# Reading an antibody interface with a Terriglobia copper-binding protein

The target is a copper-binding protein from Terriglobia, possibly a single domain of it.

Target sequence: MRSLVPSLLFLLVASGCQRNPLPQPVKEYRMSGEIVSMDAKSQTATVKHGKIDGWMEAMTMEYPVKDQQEFAKLKVGKKIQAKILVQGMDYWIAAASEDK

The binder is an antibody Fv with heavy (VH) and light (VL) variable domains: VH: QVQLQQSDAELVKPGASVKISCKASGYTFTDYPIHWAKQKPEQGLEWIGYIIPDDGDTKYNEKFKGKATLTADKSSSTAYMQLNSLTSEDSAVYFCKRFFFAHWGQGTTLTVSS VL: DIQMTQSPASLSVSVGETVTITCRASENKYNNLAWYQQKQGKSPQLLVYAANILADGVPSRFSGSGSGTQYSLKINSLQSEDFGSYYCQHSSSKSLTFGGGTRLEIK

Predicted starting complex, target first:
């Protein structure tokens, strides 16, 4: 049984891998912008932001904020730096902090 | 991956009610609103309203207030739309879709026939 | 609330041609503009979101542009599989609004 270690690693990879489709990877982007409106009912913030490198041109766009504690920290009129997560066609503000 | 599976086509008489289901899978059901839309044959899409599954909160297009009632069952990851007092004007394909853009149910055809 | 005026209502064109479809919003809103393709008997399929971002798997012959109240979908070098209906959608946290649609037919 010389192959126990290689065979075990090979079996784990072969038996556990790719049986089900893997979830789409989560990509992370950085956004700088100003909060122009918010909606507590849908937990969304509308942000006038600069270019998001690798993803989006500068525009004004509405983003879900999944975490209630992160949403509660945001205020209309504030400039923010934010982490945007994108998974497949889903996207949201994951974290944000005031600029300055 | 993300799927919204709607209930089968319905044939009903005027004055009846119908309840169309939209079962979600492939994501956390309570993370996103579910919207509903109506499409009459050879016509465009019309927004009905949304439900927030986490707390059951809803908003309706004013045109559909009193016509449509949106509910959600978190334990089965299923959103529902009930249509009341059916007339021939309610004959259409009805879609559920997840907020924001990408994910639509396959549609449920409702035929209201005397 | 916001109204979306989509034009043209229909087009008859040949494979290989370039097509532009437009949507005008009645108000300048902050929210996203999307474009969908719908084949007969099917649900709409996302082509473009945020006015100009191509959805995953959509061929590069599709492009979106515009901001404010004027938006366009352009299809370069039409393929046979591009025939069908097209809709714009303006979205907000408070509602969705669809354009009236454009039927794209083979000449």
């Amino acid at each position: 049984m010389r192959s126990l270690v290689p065979s075990l690693l090979f079996l784990l990879v072969a038996s556990g891998c790719q049986r089900n489709p893997l979830p789409q990877p989560v990509k992370e982007y950085r956004m700088s912008g100003e909060i122009v409106s918010m909606d507590a009912k849908s937990q969304t913030a509308t942000v006038k932001h600069g270019k998001i490198d690798g993803w989006m041109e500068a525009m004004t766009m509405e983003y879900p904020v999944k975490d209630q504690q992160e949403f509660a920290k945001l205020k209309v009129g504030k400039k923010i730096q934010a982490k945007i997560l994108v998974q497949g066609m889903d996207y949201w503000i994951a974290a944000a902090s005031e600029d300055k | 991956q993300v799927q919204l599976q709607q209930s089968d086509a319905e044939l009903v008489k005027p004055g009846a009610s119908v309840k169309i289901s939209c079962k979600a899978s492939g994501y956390t059901f309570t993370d996103y609103p579910i919207h509903w839309a109506k499409q009459k044959p050879e016509q465009g899409l019309e927004w009905i309203g949304y439900i927030i599954p986490d707390d059951g909160d809803t908003k309706y297009n004013e045109k559909f207030k009193g016509k449509a009632t949106l509910t959600a069952d978190k334990s089965s990851s299923t959103a529902y739309m009930q249509l009341n007092s059916l007339t021939s004007e309610d004959s259409a394909v009805y879609f559920c879709k997840r907020f924001f853009f990408a994910h639509w149910g396959q549609g449920t055809t409702l035929t209201v026939s005397s | 609330d916001i109204q979306m005026t989509q034009s043209p209502a229909s087009l008859s064109v040949s494979v290989g041609e370039t097509v532009t479809i437009t949507c005008r919003a009645s108000e300048n809103k902050y929210n996203n503009l999307a474009w969908y393709q719908q084949k007969q008997g099917k649900s709409p399929q996302l082509l473009v979101y945020a006015a100009n971002i191509l959805a995953d798997g959509v061929p590069s012959r599709f492009s979106g542009s515009g901001s404010g109240t004027q938006y366009s979908l352009k299809i370069n070098s039409l393929q046979s599989e591009d025939f069908g209906s097209y809709y714009c959608q303006h979205s907000s946290s408070k509602s969705l609004t669809f354009g009236g649609g454009t039927r794209l037919e083979i000449k």

The site spans strands and loops. It includes a nonpolar patch (target Trp55, Met56, Met59, Met61, Met89 and Tyr91) and several charges (target Asp39, Lys41, Glu62, Lys66 and Asp90).

Binder residues are labelled VH or VL and numbered sequentially along each chain, not by an antibody scheme. Every structure and binding outcome here is computed, not measured. Each round makes replacements in the template, the best design so far.

## CDR-H3 and the neighbouring VL surface

Round 1 makes VH p.Phe99Pro, where the phenylalanine only grazes target Thr44 and Glu62. The replacement is predicted to boost binding and enters the template. Proline makes no lasting target contact, so it may act by shaping the loop. Elsewhere, VH Asp55 gains a salt bridge to target Lys41, while VH Asp57 stops packing against that lysine and VH Tyr32 loses its hydrogen bond to target Lys66.

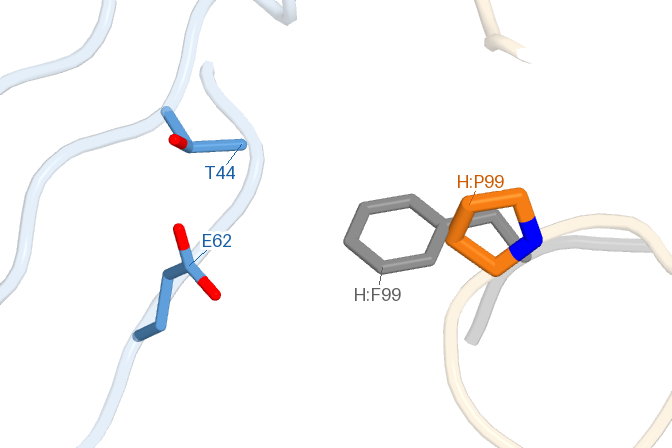
VH p.Phe99Pro is shown with the old side chain gray, the new one orange, and target Thr44 and Glu62 blue. Each close-up shows one of several predicted models, with close polar atoms joined by dashes; the discussion ignores those that don't recur across predictions.

Round 2 pairs VL p.Tyr49Arg with VL p.Ala55Val. The framework tyrosine hydrogen-bonds to target Trp55 and lies against target Tyr91, while the alanine meets target Met89. Predicted binding diminishes, and the template stays. Valine keeps the alanine's contact, but arginine only brushes the patch. Trading a ring for a charge probably suits this nonpolar surface poorly, though valine's effect is not separated.

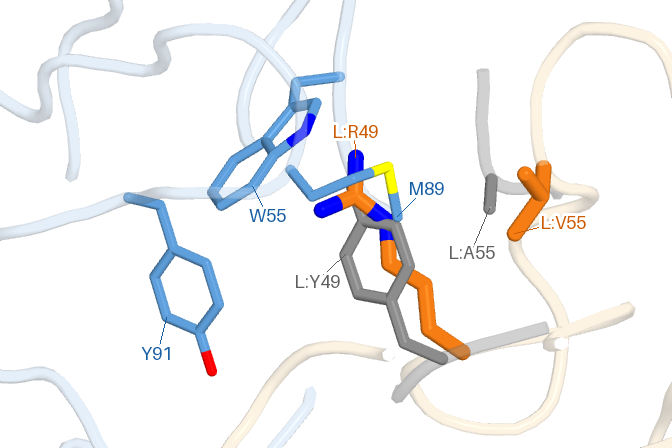
VL p.Tyr49Arg and p.Ala55Val appear with target Trp55, Met89 and Tyr91.

Round 3 combines VH p.Ala102Pro and VL p.Ser92Thr. The alanine rests on target Met89, and the serine skims target Glu62. Together they are predicted to boost binding, so both carry forward. The contacts are unchanged and do not explain the gain. Proline may stiffen CDR-H3, but either replacement could be responsible.

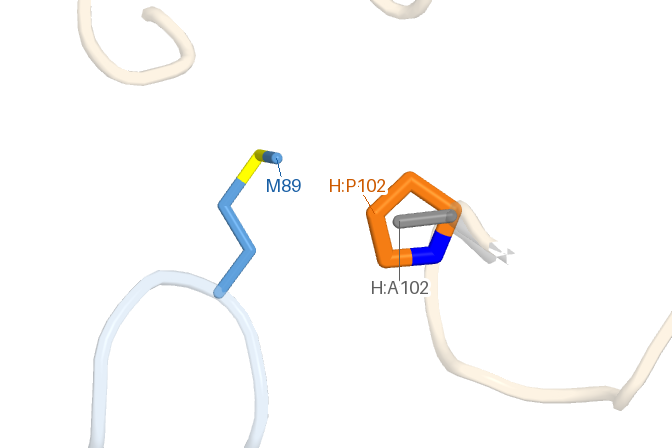
VH p.Ala102Pro is drawn beside target Met89.

Round 4 introduces VH p.Phe100His and VL p.Ala50Ser. The phenylalanine sits among target Thr44, Glu62, Pro64 and Tyr91, and the alanine against target Met56, Met59 and Met61. This pair is predicted to diminish binding greatly and is dropped. Histidine hydrogen-bonds to target Glu62 and Tyr91 but packs only against the glutamate, and serine scarcely reaches the methionines. The new hydrogen bonds apparently cannot repay the lost nonpolar packing.

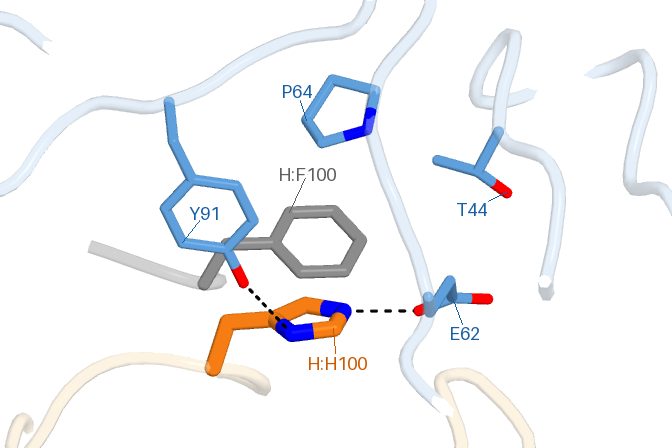
VH p.Phe100His is shown among target Thr44, Glu62, Pro64 and Tyr91.

Round 5 replaces the same two residues, with the same starting contacts, through VH p.Phe100Asn and VL p.Ala50Trp. Predicted binding diminishes sharply, leaving the template unchanged. The variant cannot be placed reliably, so its contacts are unknown. Asparagine may underfill the ring's space, or tryptophan may crowd the methionines.

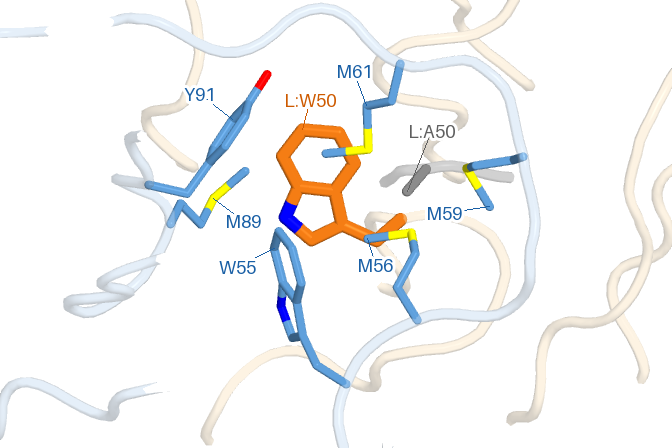
VL p.Ala50Trp appears with target Trp55, Met56, Met59, Met61, Met89 and Tyr91.

## The VH loops near target Pro64 and Lys41

Round 6 joins VH p.Tyr32Ile to VH p.Phe100Asn, replacing two rings that both touch target Pro64. The combination is predicted to diminish binding severely and is discarded. Again no dependable pose emerges. Every variant lacking VH Phe100 has fared much worse, which suggests that the ring matters, although each carries a second replacement.

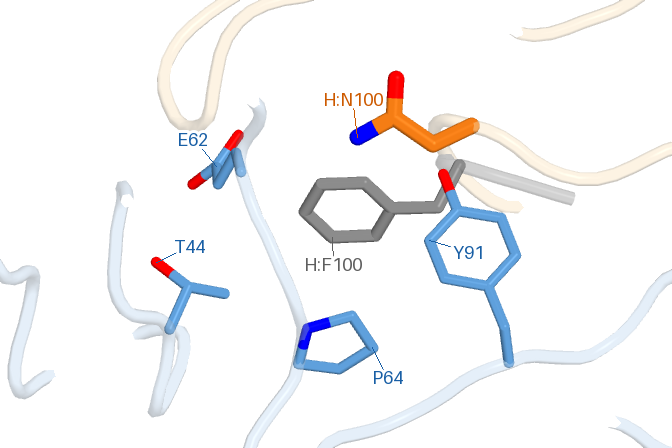
VH p.Phe100Asn is overlaid on the template's pose with target Thr44, Glu62, Pro64 and Tyr91.

Round 7 makes VH p.Pro33Gly at a CDR-H1 proline that lightly touches target Ser42. Binding is predicted to diminish, so proline stays. Glycine has no stable target contact, and the salt bridge from VH Asp55 to target Lys41 disappears. A looser backbone may unsettle neighbouring CDR-H2.

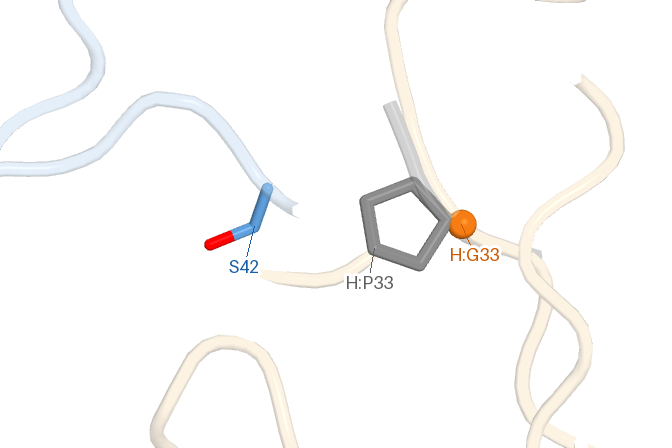
VH p.Pro33Gly is drawn near target Ser42.

Round 8 tries VH p.Ile52Phe in CDR-H2, where isoleucine leans on target Lys41. This replacement is predicted to boost binding and is retained. Phenylalanine reaches both target Lys41 and Ser42, and its flat face probably covers the lysine's hydrocarbon stem better. VL Asn31 gains a hydrogen bond to the target Thr60 backbone, and VL Lys94 now meets target Lys41. Meanwhile, VH Asp57 loses its salt bridge to that lysine, and VL Tyr30 leaves target Thr60.

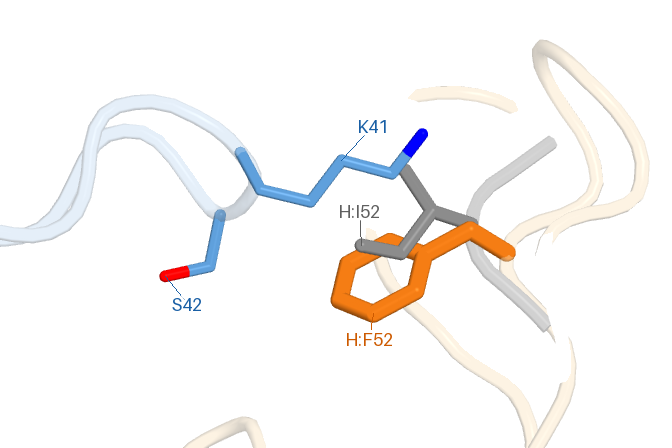
VH p.Ile52Phe is shown with target Lys41 and Ser42.

## The methionine-rich patch

Round 9 couples VL p.Ile53Met with VL p.Thr92Ser, which restores the starting serine. The isoleucine contacts target Trp55 and Met56, while the threonine just reaches target Glu62. A boost in binding is predicted, and both join the template. Each new residue keeps the same partners, and VL Asn32 gains a hydrogen bond to target Tyr91. Flexible methionine may fit the patch more closely, but its contribution is not isolated.

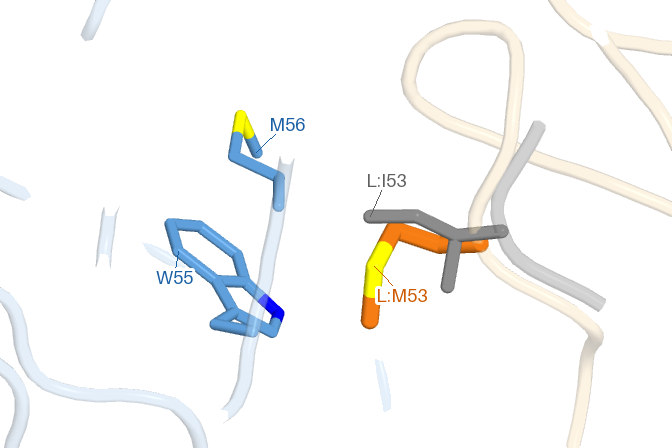
VL p.Ile53Met appears beside target Trp55 and Met56.

Round 10 makes VH p.Phe101Trp and VL p.Tyr49Trp. In this template both old rings touch target Met89, and the phenylalanine also meets target Asp90. The pair is predicted to boost binding and carries forward. VH Trp101 keeps those contacts, while VL Trp49 spreads across target Trp55, Met56, Met89 and Tyr91. Broader coverage plausibly outweighs two lost contacts, VH Phe52 with target Ser42 and a VH Asp54 salt bridge with target Lys41. Neither tryptophan can take sole credit.

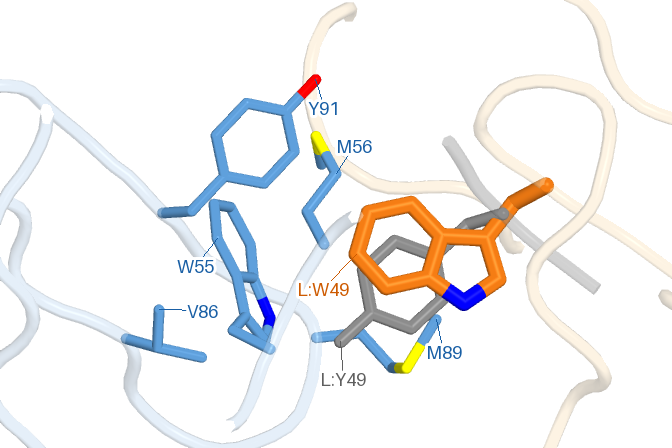
VL p.Tyr49Trp is drawn with target Trp55, Met56, Val86, Met89 and Tyr91.

Round 11 brings VL p.Asn32Thr and VL p.Ala50Glu. The asparagine lies against target Met61 and Glu62 and hydrogen-bonds to the latter's backbone, while the alanine touches target Met59 and Met61. Predicted binding diminishes greatly, and neither is kept. No trustworthy pose is available. Threonine may be too short to reach the backbone, and glutamate may force a charge against the methionines.

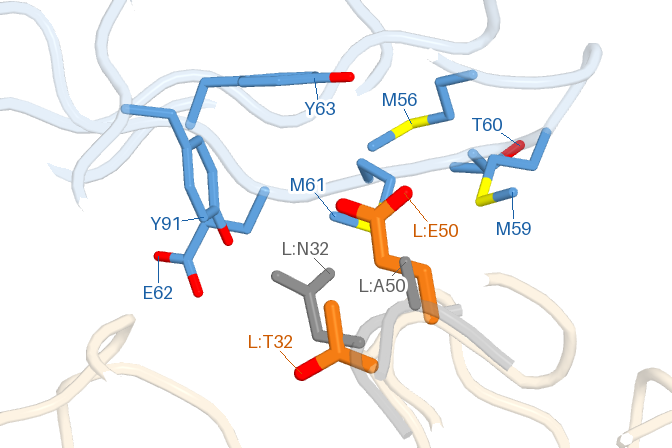
VL p.Asn32Thr and p.Ala50Glu are overlaid on the template's pose with target Met56, Met59, Thr60, Met61, Glu62, Tyr63 and Tyr91.

## Target Lys41 and the strand through Glu62

Round 12 tests VH p.Phe52Ser at the ring resting on target Lys41. On its own, this is predicted to diminish binding sharply, so phenylalanine remains. Serine holds no consistent target contact, and VL Trp49 loses target Met56. VH Asp57 regains its salt bridge to target Lys41 and VL Ser93 gains a hydrogen bond to target Glu62, but these seem poor substitutes for the ring's packing.

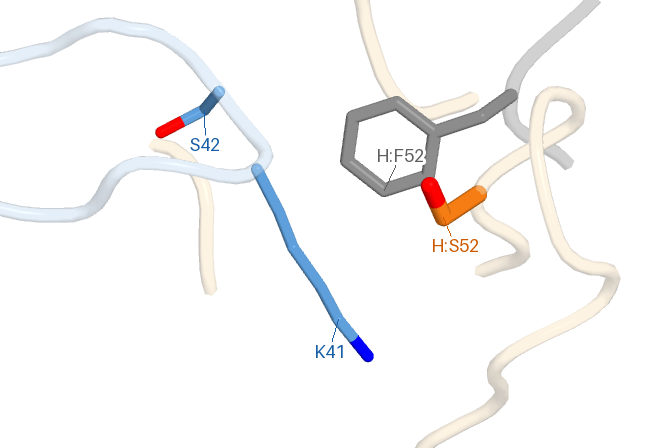
VH p.Phe52Ser is shown near target Lys41 and Ser42.

Round 13 combines VH p.Phe52Tyr, at that same ring, with VL p.Met53Ile, where methionine touches target Trp55 and Met56. The replacements are predicted to diminish binding and are set aside. Tyrosine contacts target Lys41 and Ser42, and the polar contacts gained in round 12 appear again, but isoleucine holds only target Met56. Losing target Trp55 may be the cost, though the tyrosine hydroxyl could also contribute.

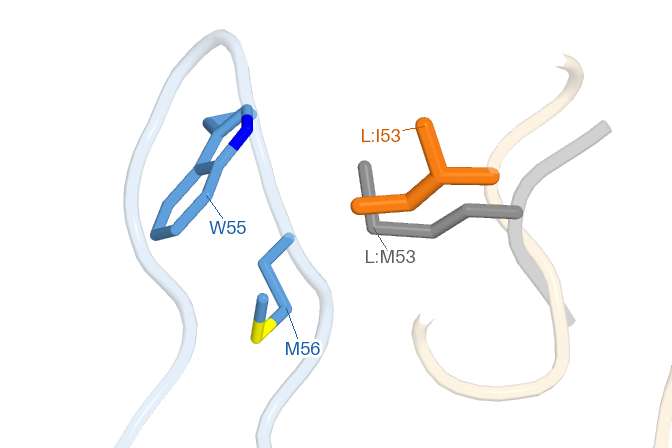
VL p.Met53Ile appears with target Trp55 and Met56.

Round 14 makes VH p.Tyr32Asp and VL p.Tyr30Thr. The VH tyrosine covers target Pro64 and Lys66, and the VL tyrosine meets target Thr46. Binding is predicted to diminish, and the template holds. Aspartate finds no regular partner, and threonine makes only glancing contacts. VH Trp101 gains target Pro64 and a hydrogen bond to the target Tyr91 backbone but loses target Met89, while VH Phe100 loses target Tyr91. The shorter side chains probably leave surface uncovered and let the central packing shift.

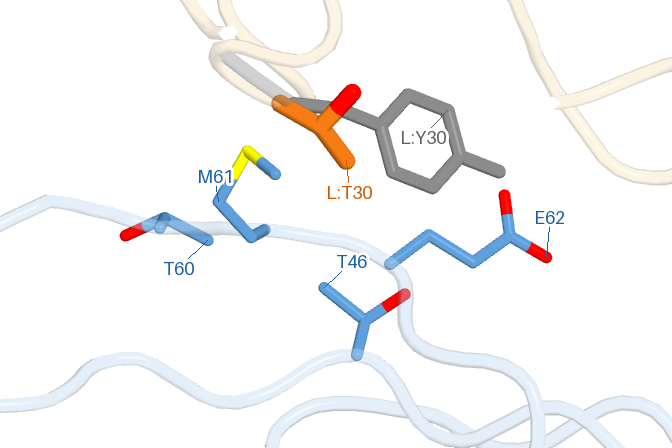
VL p.Tyr30Thr is drawn with target Thr46, Thr60, Met61 and Glu62.

Round 15 pairs VH p.Trp101Val with VL p.Asn32Leu. The tryptophan touches target Met89 and Asp90, while the asparagine meets target Met61 and Glu62 and bonds to the latter's backbone. Predicted binding diminishes steeply, and both are rejected. Valine retains only target Asp90, leucine retains only target Met61, and VL Asn31 stops packing against target Thr60. Reduced bulk and leucine's inability to make the side-chain hydrogen bond are both plausible causes.

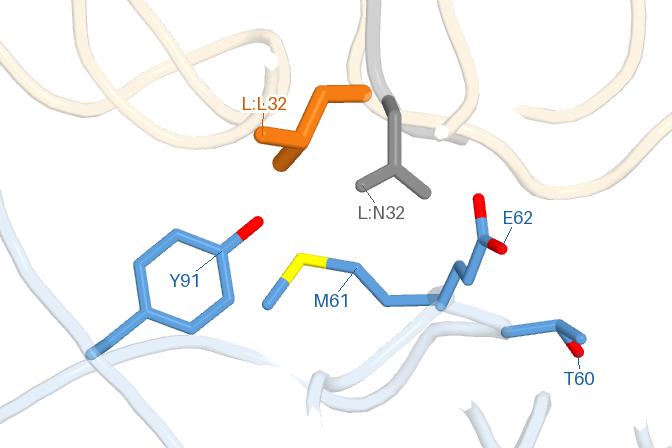
VL p.Asn32Leu is shown with target Thr60, Met61, Glu62 and Tyr91.

## The whole interface

The best design overall is the template from round 10: VH: QVQLQQSDAELVKPGASVKISCKASGYTFTDYPIHWAKQKPEQGLEWIGYIFPDDGDTKYNEKFKGKATLTADKSSSTAYMQLNSLTSEDSAVYFCKRPFWPHWGQGTTLTVSS VL: DIQMTQSPASLSVSVGETVTITCRASENKYNNLAWYQQKQGKSPQLLVWAANMLADGVPSRFSGSGSGTQYSLKINSLQSEDFGSYYCQHSSSKSLTFGGGTRLEIK

It carries VH p.Ile52Phe, p.Phe99Pro, p.Phe101Trp and p.Ala102Pro, with VL p.Tyr49Trp and p.Ile53Met. Together these are predicted to boost binding greatly over the start, and the modelled interface is confident.

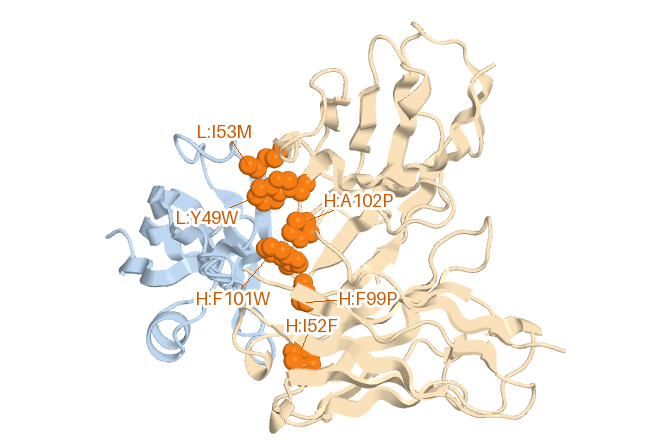
The whole complex shows the target in pale blue, the binder in pale orange, and side chains that differ from the start as orange spheres.

The predictions favor broad nonpolar contact: phenylalanine at VH 52 against target Lys41, aromatic rings at VH 100 and 101, and VL Trp49 and Met53 over target Trp55 and Met56, with small VL Ala50 beside the methionines. They also favor prolines at VH 33 and 99, probably for loop shape. Around this core, the preferred design keeps VH Tyr32 and VL Tyr30, hydrogen bonds from VL Asn31 and Asn32 to the target backbone, and salt bridges from VH Asp55, VH Arg98 and VL Lys94 to target Lys41, Asp90 and Asp39, respectively.

Only VH 33, 52 and 99 are tested alone, so the other preferences are less certain. On balance, the predictions argue against shrinking the contacting rings, putting polar or charged side chains against the methionines, and giving up packing to gain a hydrogen bond.